# A nanobody interface on an oyster Sushi domain-containing protein

The surface covered by the nanobody, on a Sushi domain-containing protein from oysters (Ostreidae), combines an extended loop near the start of the chain with hydrophobic side chains from nearby helices and strands, and it includes basic residues.

Target sequence: MLLFRISRCPWFLITVLVPCYGSLKPGFSQLQRGHRLDRKLIQSFTEVSFLDCVTECMVTPRCKSVNYFKGANYCEINYENKTTAETNYMDSAGWVYSERGHWPKELAGACSNSTCEINQTCKHKRHSEDKFFECVLSDCGIPDQKGINLNTTRREDAIGIHRRIHASCAEGYSQSGSGQLICQSNGKWKYNSVCEDIDECLSNPCQNGGTCINNDGSYTCNV

Starting nanobody sequence: EVQLVESGGGVVQPGRSLRLSCAASGFAISDYSMHWVRQAPGKGLEWIGNIKRDGRTKYNPSLKSLVTISRDDSTNTLYLQMNSLRAEDTAIYYCARDYDDDGGGLFDYWGKGTLVTVSS

Predicted structure:
Amino acid sequence: MLLFRISRCPWFLITVLVPCYGSLKPGFSQLQRGHRLDRKLIQSFTEVSFLDCVTECMVTPRCKSVNYFKGANYCEINYENKTTAETNYMDSAGWVYSERGHWPKELAGACSNSTCEINQTCKHKRHSEDKFFECVLSDCGIPDQKGINLNTTRREDAIGIHRRIHASCAEGYSQSGSGQLICQSNGKWKYNSVCEDIDECLSNPCQNGGTCINNDGSYTCNV
Amino acid sequence: EVQLVESGGGVVQPGRSLRLSCAASGFAISDYSMHWVRQAPGKGLEWIGNIKRDGRTKYNPSLKSLVTISRDDSTNTLYLQMNSLRAEDTAIYYCARDYDDDGGGLFDYWGKGTLVTVSS
């Protein structure tokens, strides 16, 4: 039986000639005018078209959505979308929001089947050779050091290479240093000693006869 | 329902000319800026040019002498005329609607594309 080739191209059964290899689907981008996803930024780009902005997202595995300000040809690519970060989706005049999932993966060209890791981005090879792509570091990932709270992240903060995040400290931790995390070129965060555990035992909080044991971010009293 | 349907692609010899069509429905083509883009095998999308509501055109500088964009409001159809075709012009060609008229290419709708193969 040699008929499995027919089933690999679902558009083959339509009388319209549709190539099996990488054509865009007909559709709409579901552009959300006047909206922006706030404080979930991987990277930003200046002097780019909207199509370039979407392409940067499509070549970056972590990217889930884009913000675009047409008045300045300014692009932001995000690691969340409005479903995964509802409270960050806000009215923002002059902006356009669009989600990765509304765009066909073939938009990325040679990068559409890349094996880049989540913290990487796909770049087409330089020198205009018909060679395919390379994976380069995109970001340092979402910071997860104990005691860090990202609720005070600034609008321009980002996880991308050479970018920084302004963090706050969770309950039971005190801020030391500048509170900035810097994404280094090696893909690792540089922590400026942002949050350190408070030794609550120094205030002698345990009553009569209790022994205070300091825990990370808390304390316990043994009797 | 907004639809864009590209046609006129096919196999063509180098040096020849070809005109692509994009039939629009669900909106008046004269009310929007309309674009042509293309994607060669394994490449990213390349912007070809646009035609604005007032009929002015703008082109990718690398293609400017080889292409012409026009429209026919009475048939609601966008056209791309390509001349002196070369092997590197082999691509899927898409028309796209720009959300407004001021550049930046905020494409909100596009079609399935039409394949042009330039082959000797």

In the starting model, the binder's framework and third complementarity-determining region (CDR3) lie along the target loop from S23 to R33. CDR3 also reaches target F50, L51, Y68, K70 and V96, while the framework meets the target segment from W103 to A110. Numbering is sequential along each chain and follows no antibody scheme.

All structures and binding outcomes described here are computed, and none is measured. Each variant is built on, and compared with, the incumbent, meaning the best design so far.

## 1. G104K/L106Y

Given G104K/L106Y, the binder is predicted to bind the target far worse. In the incumbent, binder L106 rests against target F50, Y68, K70 and V96, and binder G104 grazes target S49, F50 and K70. The variant cannot be placed reliably, so its contacts are unknown. Lysine may be repelled by target K70 and tyrosine may crowd the leucine site, but the pair does not separate these effects.

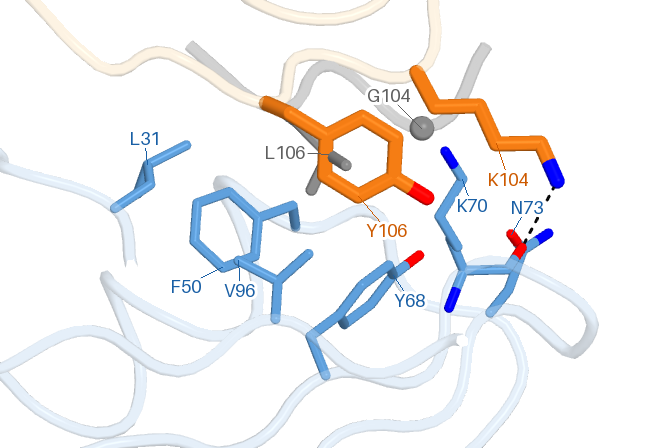
G104K/L106Y is shown near target F50, Y68, K70 and V96, with old side chains in gray, new ones in orange and target residues in blue. Each close-up shows one of several predicted models, with close polar atoms joined by dashes; the description keeps to bonds found in a majority of the models.

## 2. D102R/L106Y

The binder receives D102R/L106Y, and the predicted outcome is a steep decline in binding. Binder D102 forms a salt bridge with target K70 in the incumbent, and arginine would put a like charge in its place. This reversal plausibly adds to any cost of the tyrosine, although there is no dependable model of the new complex to confirm it.

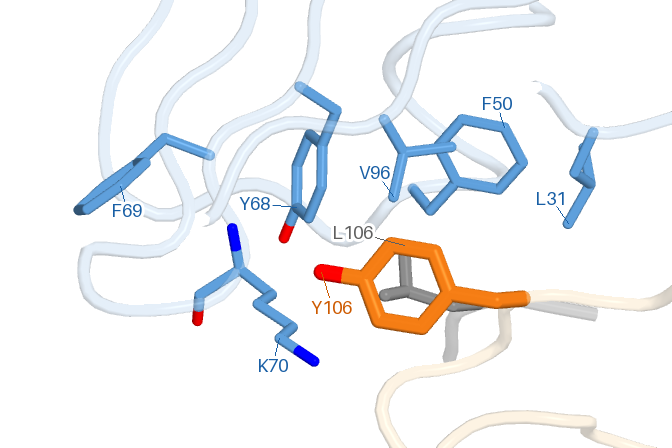
The L106Y change is shown among target L31, F50, Y68, K70 and V96.

## 3. G103F/L106I

Scored against the incumbent, G103F/L106I is judged far worse in predicted binding. Binder G103 has no consistent target contact, but glycine allows backbone turns that phenylalanine disfavors. Isoleucine keeps the volume of binder L106 while branching closer to the backbone, which could alter the fit against target F50 and Y68. The variant has no trustworthy placement, and either change could be responsible.

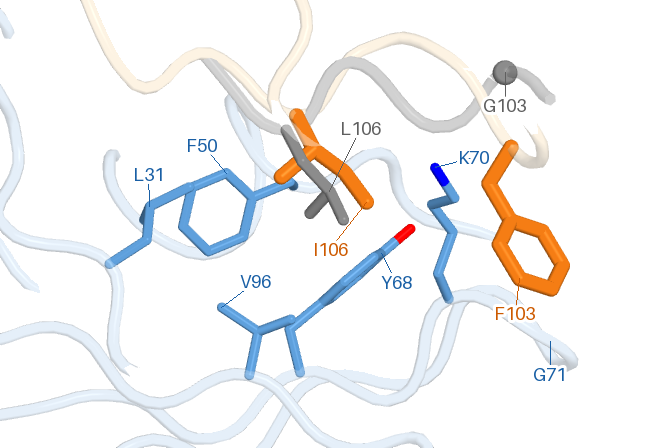
G103F/L106I is laid onto the incumbent's pose beside target F50, Y68, K70 and V96.

## 4. F107N

The affinity of the F107N variant is estimated to be much lower than the incumbent's. Binder F107 lies against target L51 and hydrogen-bonds through its backbone to target S29. Asparagine could in principle keep that bond, but its small polar side chain is a poor partner for leucine. Lost hydrophobic contact is a reasonable inference, though the variant's binding mode is unresolved.

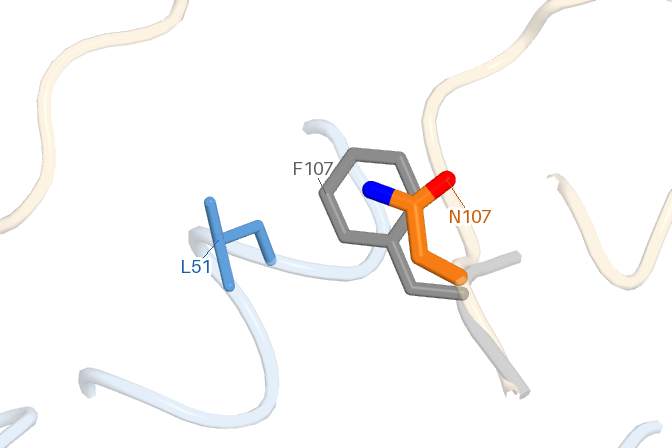
F107N is superimposed on the incumbent's pose next to target L51.

## 5. D100R/F107L

D100R/F107L likely makes a far poorer binder than the incumbent. Arginine removes the acid with which binder D100 pairs with target K70, while leucine offers target L51 a smaller, still hydrophobic partner. Charge reversal is the more obvious chemical liability, but without a reliable structure or either change alone, the leucine cannot be cleared.

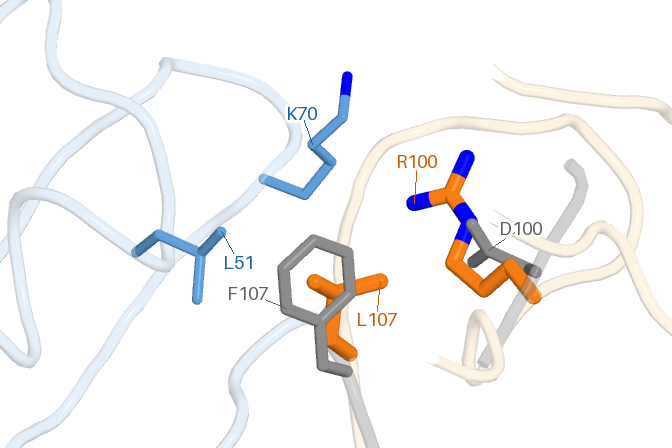
D100R/F107L is shown with target L51 and K70.

## 6. L106W/Y109D

If the binder carries L106W/Y109D, it is expected to bind much more weakly. Tryptophan brings a large fused ring to the site where binder L106 meets target F50, Y68 and V96. Aspartate removes the ring that binder Y109 sets against target F28. Crowding and lost aromatic packing are both possible, and the prediction settles on no credible arrangement that would distinguish them.

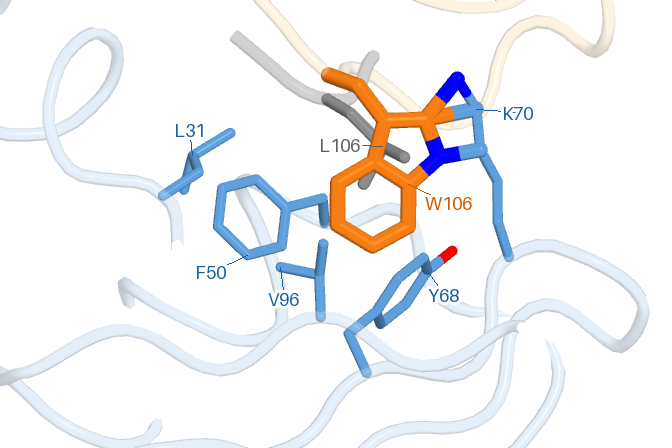
The L106W change is shown among target L31, F50, Y68, K70 and V96.

## 7. D100Q/L106M

With D100Q/L106M, the computed outcome is a large decline in binding. Both changes are chemically mild: glutamine remains polar and methionine hydrophobic. Glutamine, however, cannot reproduce the salt bridge from binder D100 to target K70, and flexible methionine lacks the branched shape of binder L106. The new contacts cannot be read reliably, so each change's share is unknown.

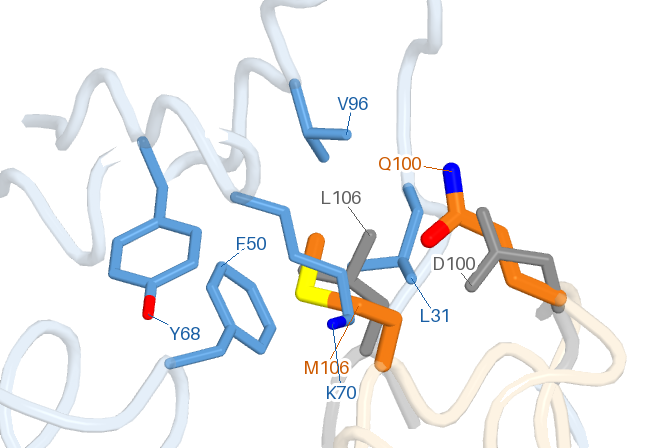
D100Q/L106M is shown near target F50, Y68, K70 and V96.

## 8. L106Q/D108A

Set against the incumbent, L106Q/D108A is judged far worse in modelled binding. Glutamine would bring a polar amide to the largely nonpolar patch around target F50 and V96. Binder D108 bonds to target S29 backbone to backbone, which alanine could also do, although the aspartate may help shape CDR3. Both readings are tentative because the variant's position on the target is uncertain.

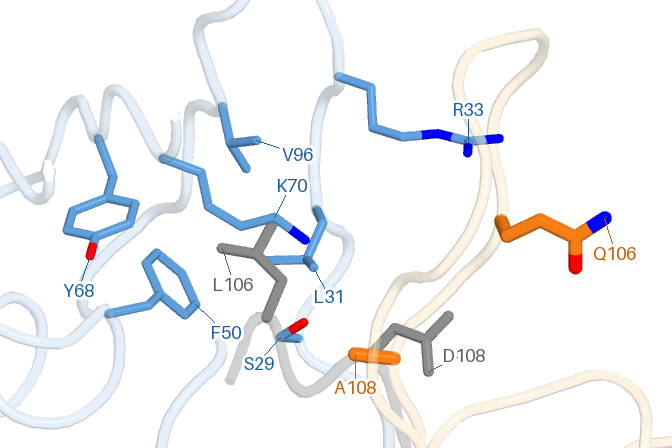
L106Q/D108A is laid onto the incumbent's pose near target S29, R33, F50, Y68 and V96.

## 9. L106Y

The affinity of the L106Y variant is estimated to be lower than the incumbent's, so the starting design stays in place. The leucine's packing against target F50, Y68, K70 and V96 gives way to a poorly defined complex, suggesting that the larger ring fits badly. The decline is smaller than in variants 1 and 2, which implies that G104K and D102R each add a penalty alongside tyrosine, perhaps through positive charge near target K70.

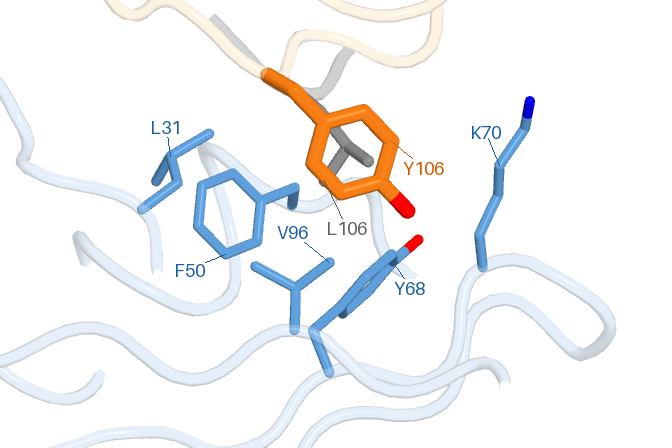
L106Y is shown with target L31, F50, Y68, K70 and V96.

## 10. F107I

F107I likely makes a far better binder, and this variant becomes the incumbent. Like phenylalanine, binder I107 touches target L51 and keeps the backbone hydrogen bond to target S29. Elsewhere, binder L45 loses its contact with target L51. These contacts do not explain so large a gain. The compact, β-branched side chain may fit more easily or favor the extended backbone that pairs with the target loop.

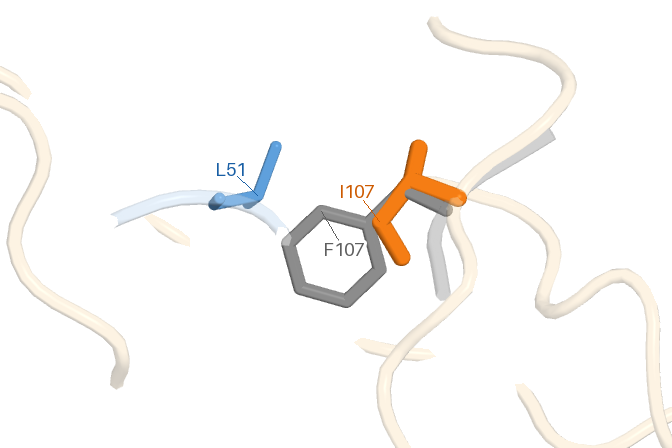
F107I is shown beside target L51.

## 11. Y99D/I107V

Given Y99D/I107V, the binder is predicted to bind about as well as the incumbent, which is retained. Binder Y99 lies against target L31 and R33 and hydrogen-bonds to the latter. Aspartate trades this for a salt bridge and a backbone hydrogen bond to the same arginine. Valine preserves the isoleucine's contacts with target S29 and L51, while binder L106 loses touch with target K70. The changes may each be neutral or may offset one another.

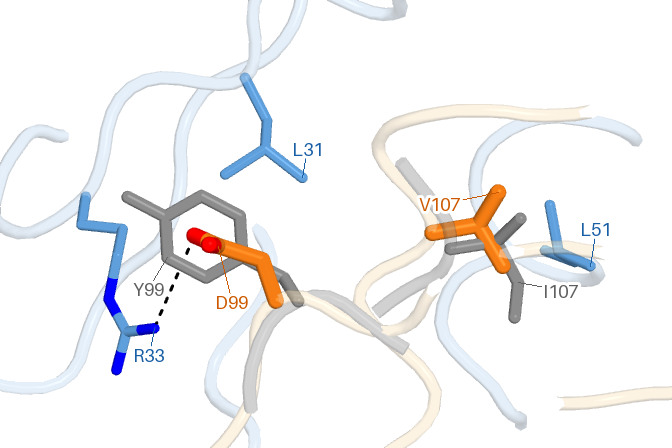
Y99D/I107V is shown with target L31, R33 and L51.

## 12. L106F

The change L106F brings a predicted decline in binding and is not kept. Phenylalanine meets the same target residues as leucine, namely F50, Y68, K70 and V96, so no lost partner accounts for the result. Since tyrosine also fares poorly here, ring size or shape seems a likelier difficulty than the tyrosine hydroxyl alone.

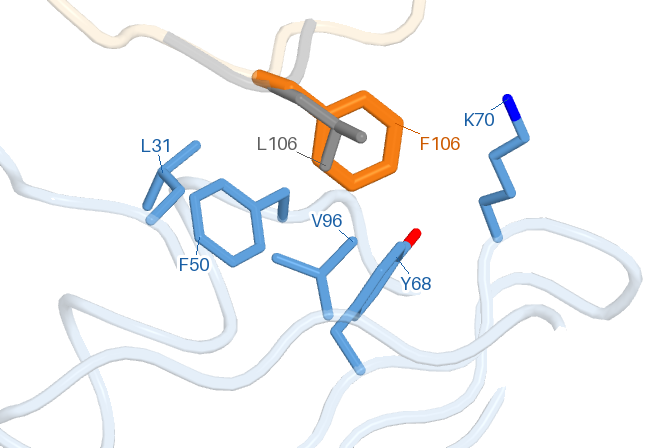
L106F is shown among target L31, F50, Y68, K70 and V96.

## 13. Y99A/G104S

Compared with the incumbent, Y99A/G104S is judged better in predicted binding, and both changes are carried forward. Binder A99 gives up the tyrosine's packing against target L31 and R33 but hydrogen-bonds to that arginine through its backbone. Binder S104 settles against target K70, which glycine only brushes. The gain could reflect this closer contact, relief from a bulky ring, or both.

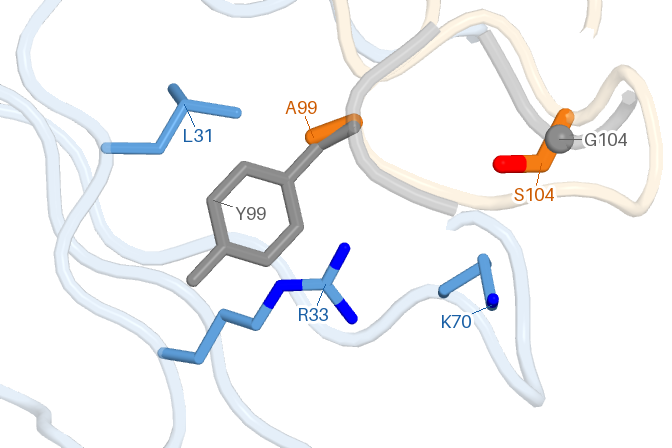
Y99A/G104S is shown with target L31, R33 and K70.

## 14. A28T/D101E

The affinity of A28T/D101E is estimated to be close to the incumbent's, and the pair is not adopted. Neither binder position 28, in CDR1, nor 101, in CDR3, touches the target consistently before or after. Binder D100 gains packing against target K70 as binder L106 loses it. An even result fits modest changes at positions that do not engage the target.

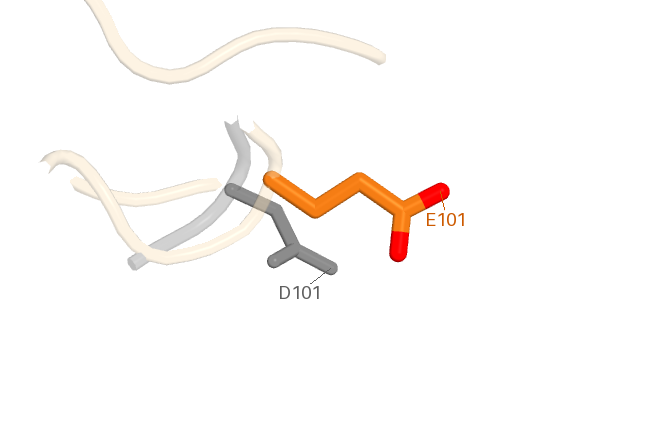
The D101E change is shown, with no target residue near enough to draw.

## 15. I107F

I107F likely makes a poorer binder than the incumbent, so isoleucine stays. Restoring phenylalanine preserves the contacts with target S29 and L51, and it even brings binder L45 against target L51 and binder Y94 against target S23. Added contacts therefore need not mean stronger predicted binding. The result agrees with variant 10, now with binder A99 and S104 present.

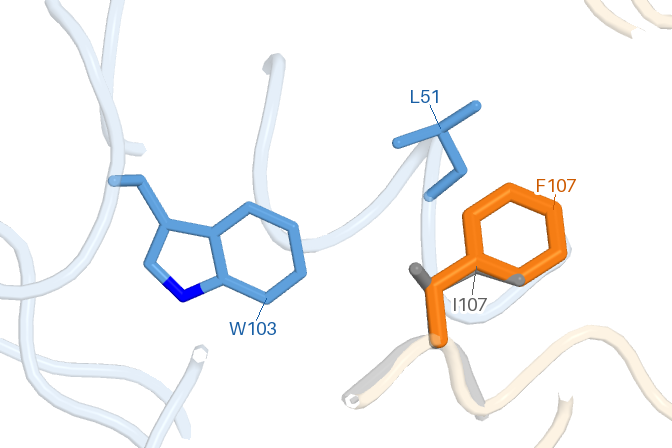
I107F is shown beside target L51 and W103.

## 16. S33P/D101E

If the binder is given S33P/D101E, it is expected to bind better, and this variant becomes the incumbent. Neither binder position 33, in CDR1, nor 101 has a steady target contact in either form. Packing against target K70 passes from binder L106 to D100, as in variant 14, so the contacts do not explain the gain. That earlier even result points toward proline, which may stiffen the binder, but S33P is not tested alone.

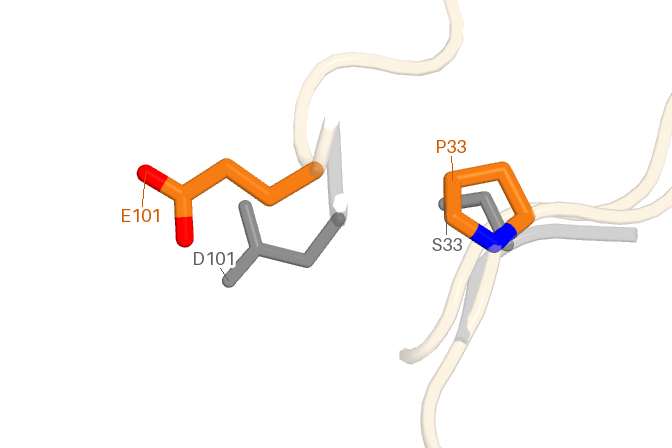
S33P/D101E is shown, with no target residue close enough to appear.

## The final design and what the predictions favor

The best design overall is variant 16, which carries S33P/Y99A/D101E/G104S/F107I relative to the start. It is predicted to bind far better than the starting nanobody, and its interface is modelled with confidence.

Final nanobody sequence: EVQLVESGGGVVQPGRSLRLSCAASGFAISDYPMHWVRQAPGKGLEWIGNIKRDGRTKYNPSLKSLVTISRDDSTNTLYLQMNSLRAEDTAIYYCARDADEDGSGLIDYWGKGTLVTVSS

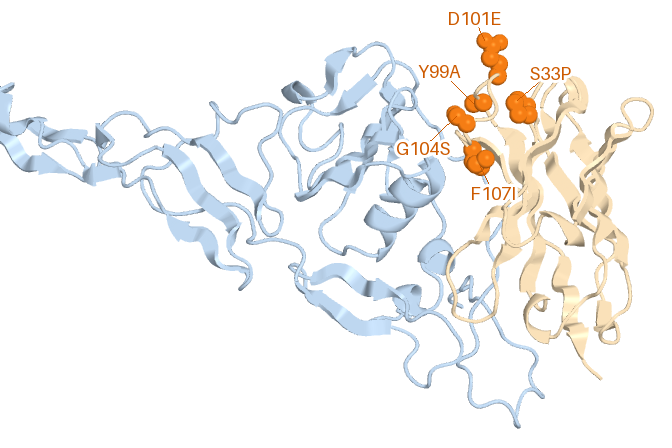
The whole final complex is shown with the target in pale blue, the binder in pale orange and the side chains that differ from the start as orange spheres.

The predictions favor a binder that follows the target's extended loop, with backbone hydrogen bonds from binder I107 and D108 to target S29 and from binder W110 to target G27. The large ring of W110 meets that loop and target W103 and P104, while binder Y109 covers target F28. Binder Q39, G42, L45, I92, Y94 and K112 extend the interface, although no variant tests the framework.

Within CDR3, the clearest preferences concern hydrophobic shape. Binder position 106 favors leucine against target F50, Y68 and V96. Position 107 favors isoleucine against target L51, with valine apparently tolerated alongside Y99D. Acidic side chains at binder 100 and 102 complement target K70, and D100 also pairs with target R33 in the final model. Small residues at binder 99 and 104 are favored as a pair, as is proline at 33 with glutamate at 101. The predictions argue against aromatic rings at binder 106, against phenylalanine or asparagine at 107 and, on the less direct evidence of paired changes, against positive charge near target K70.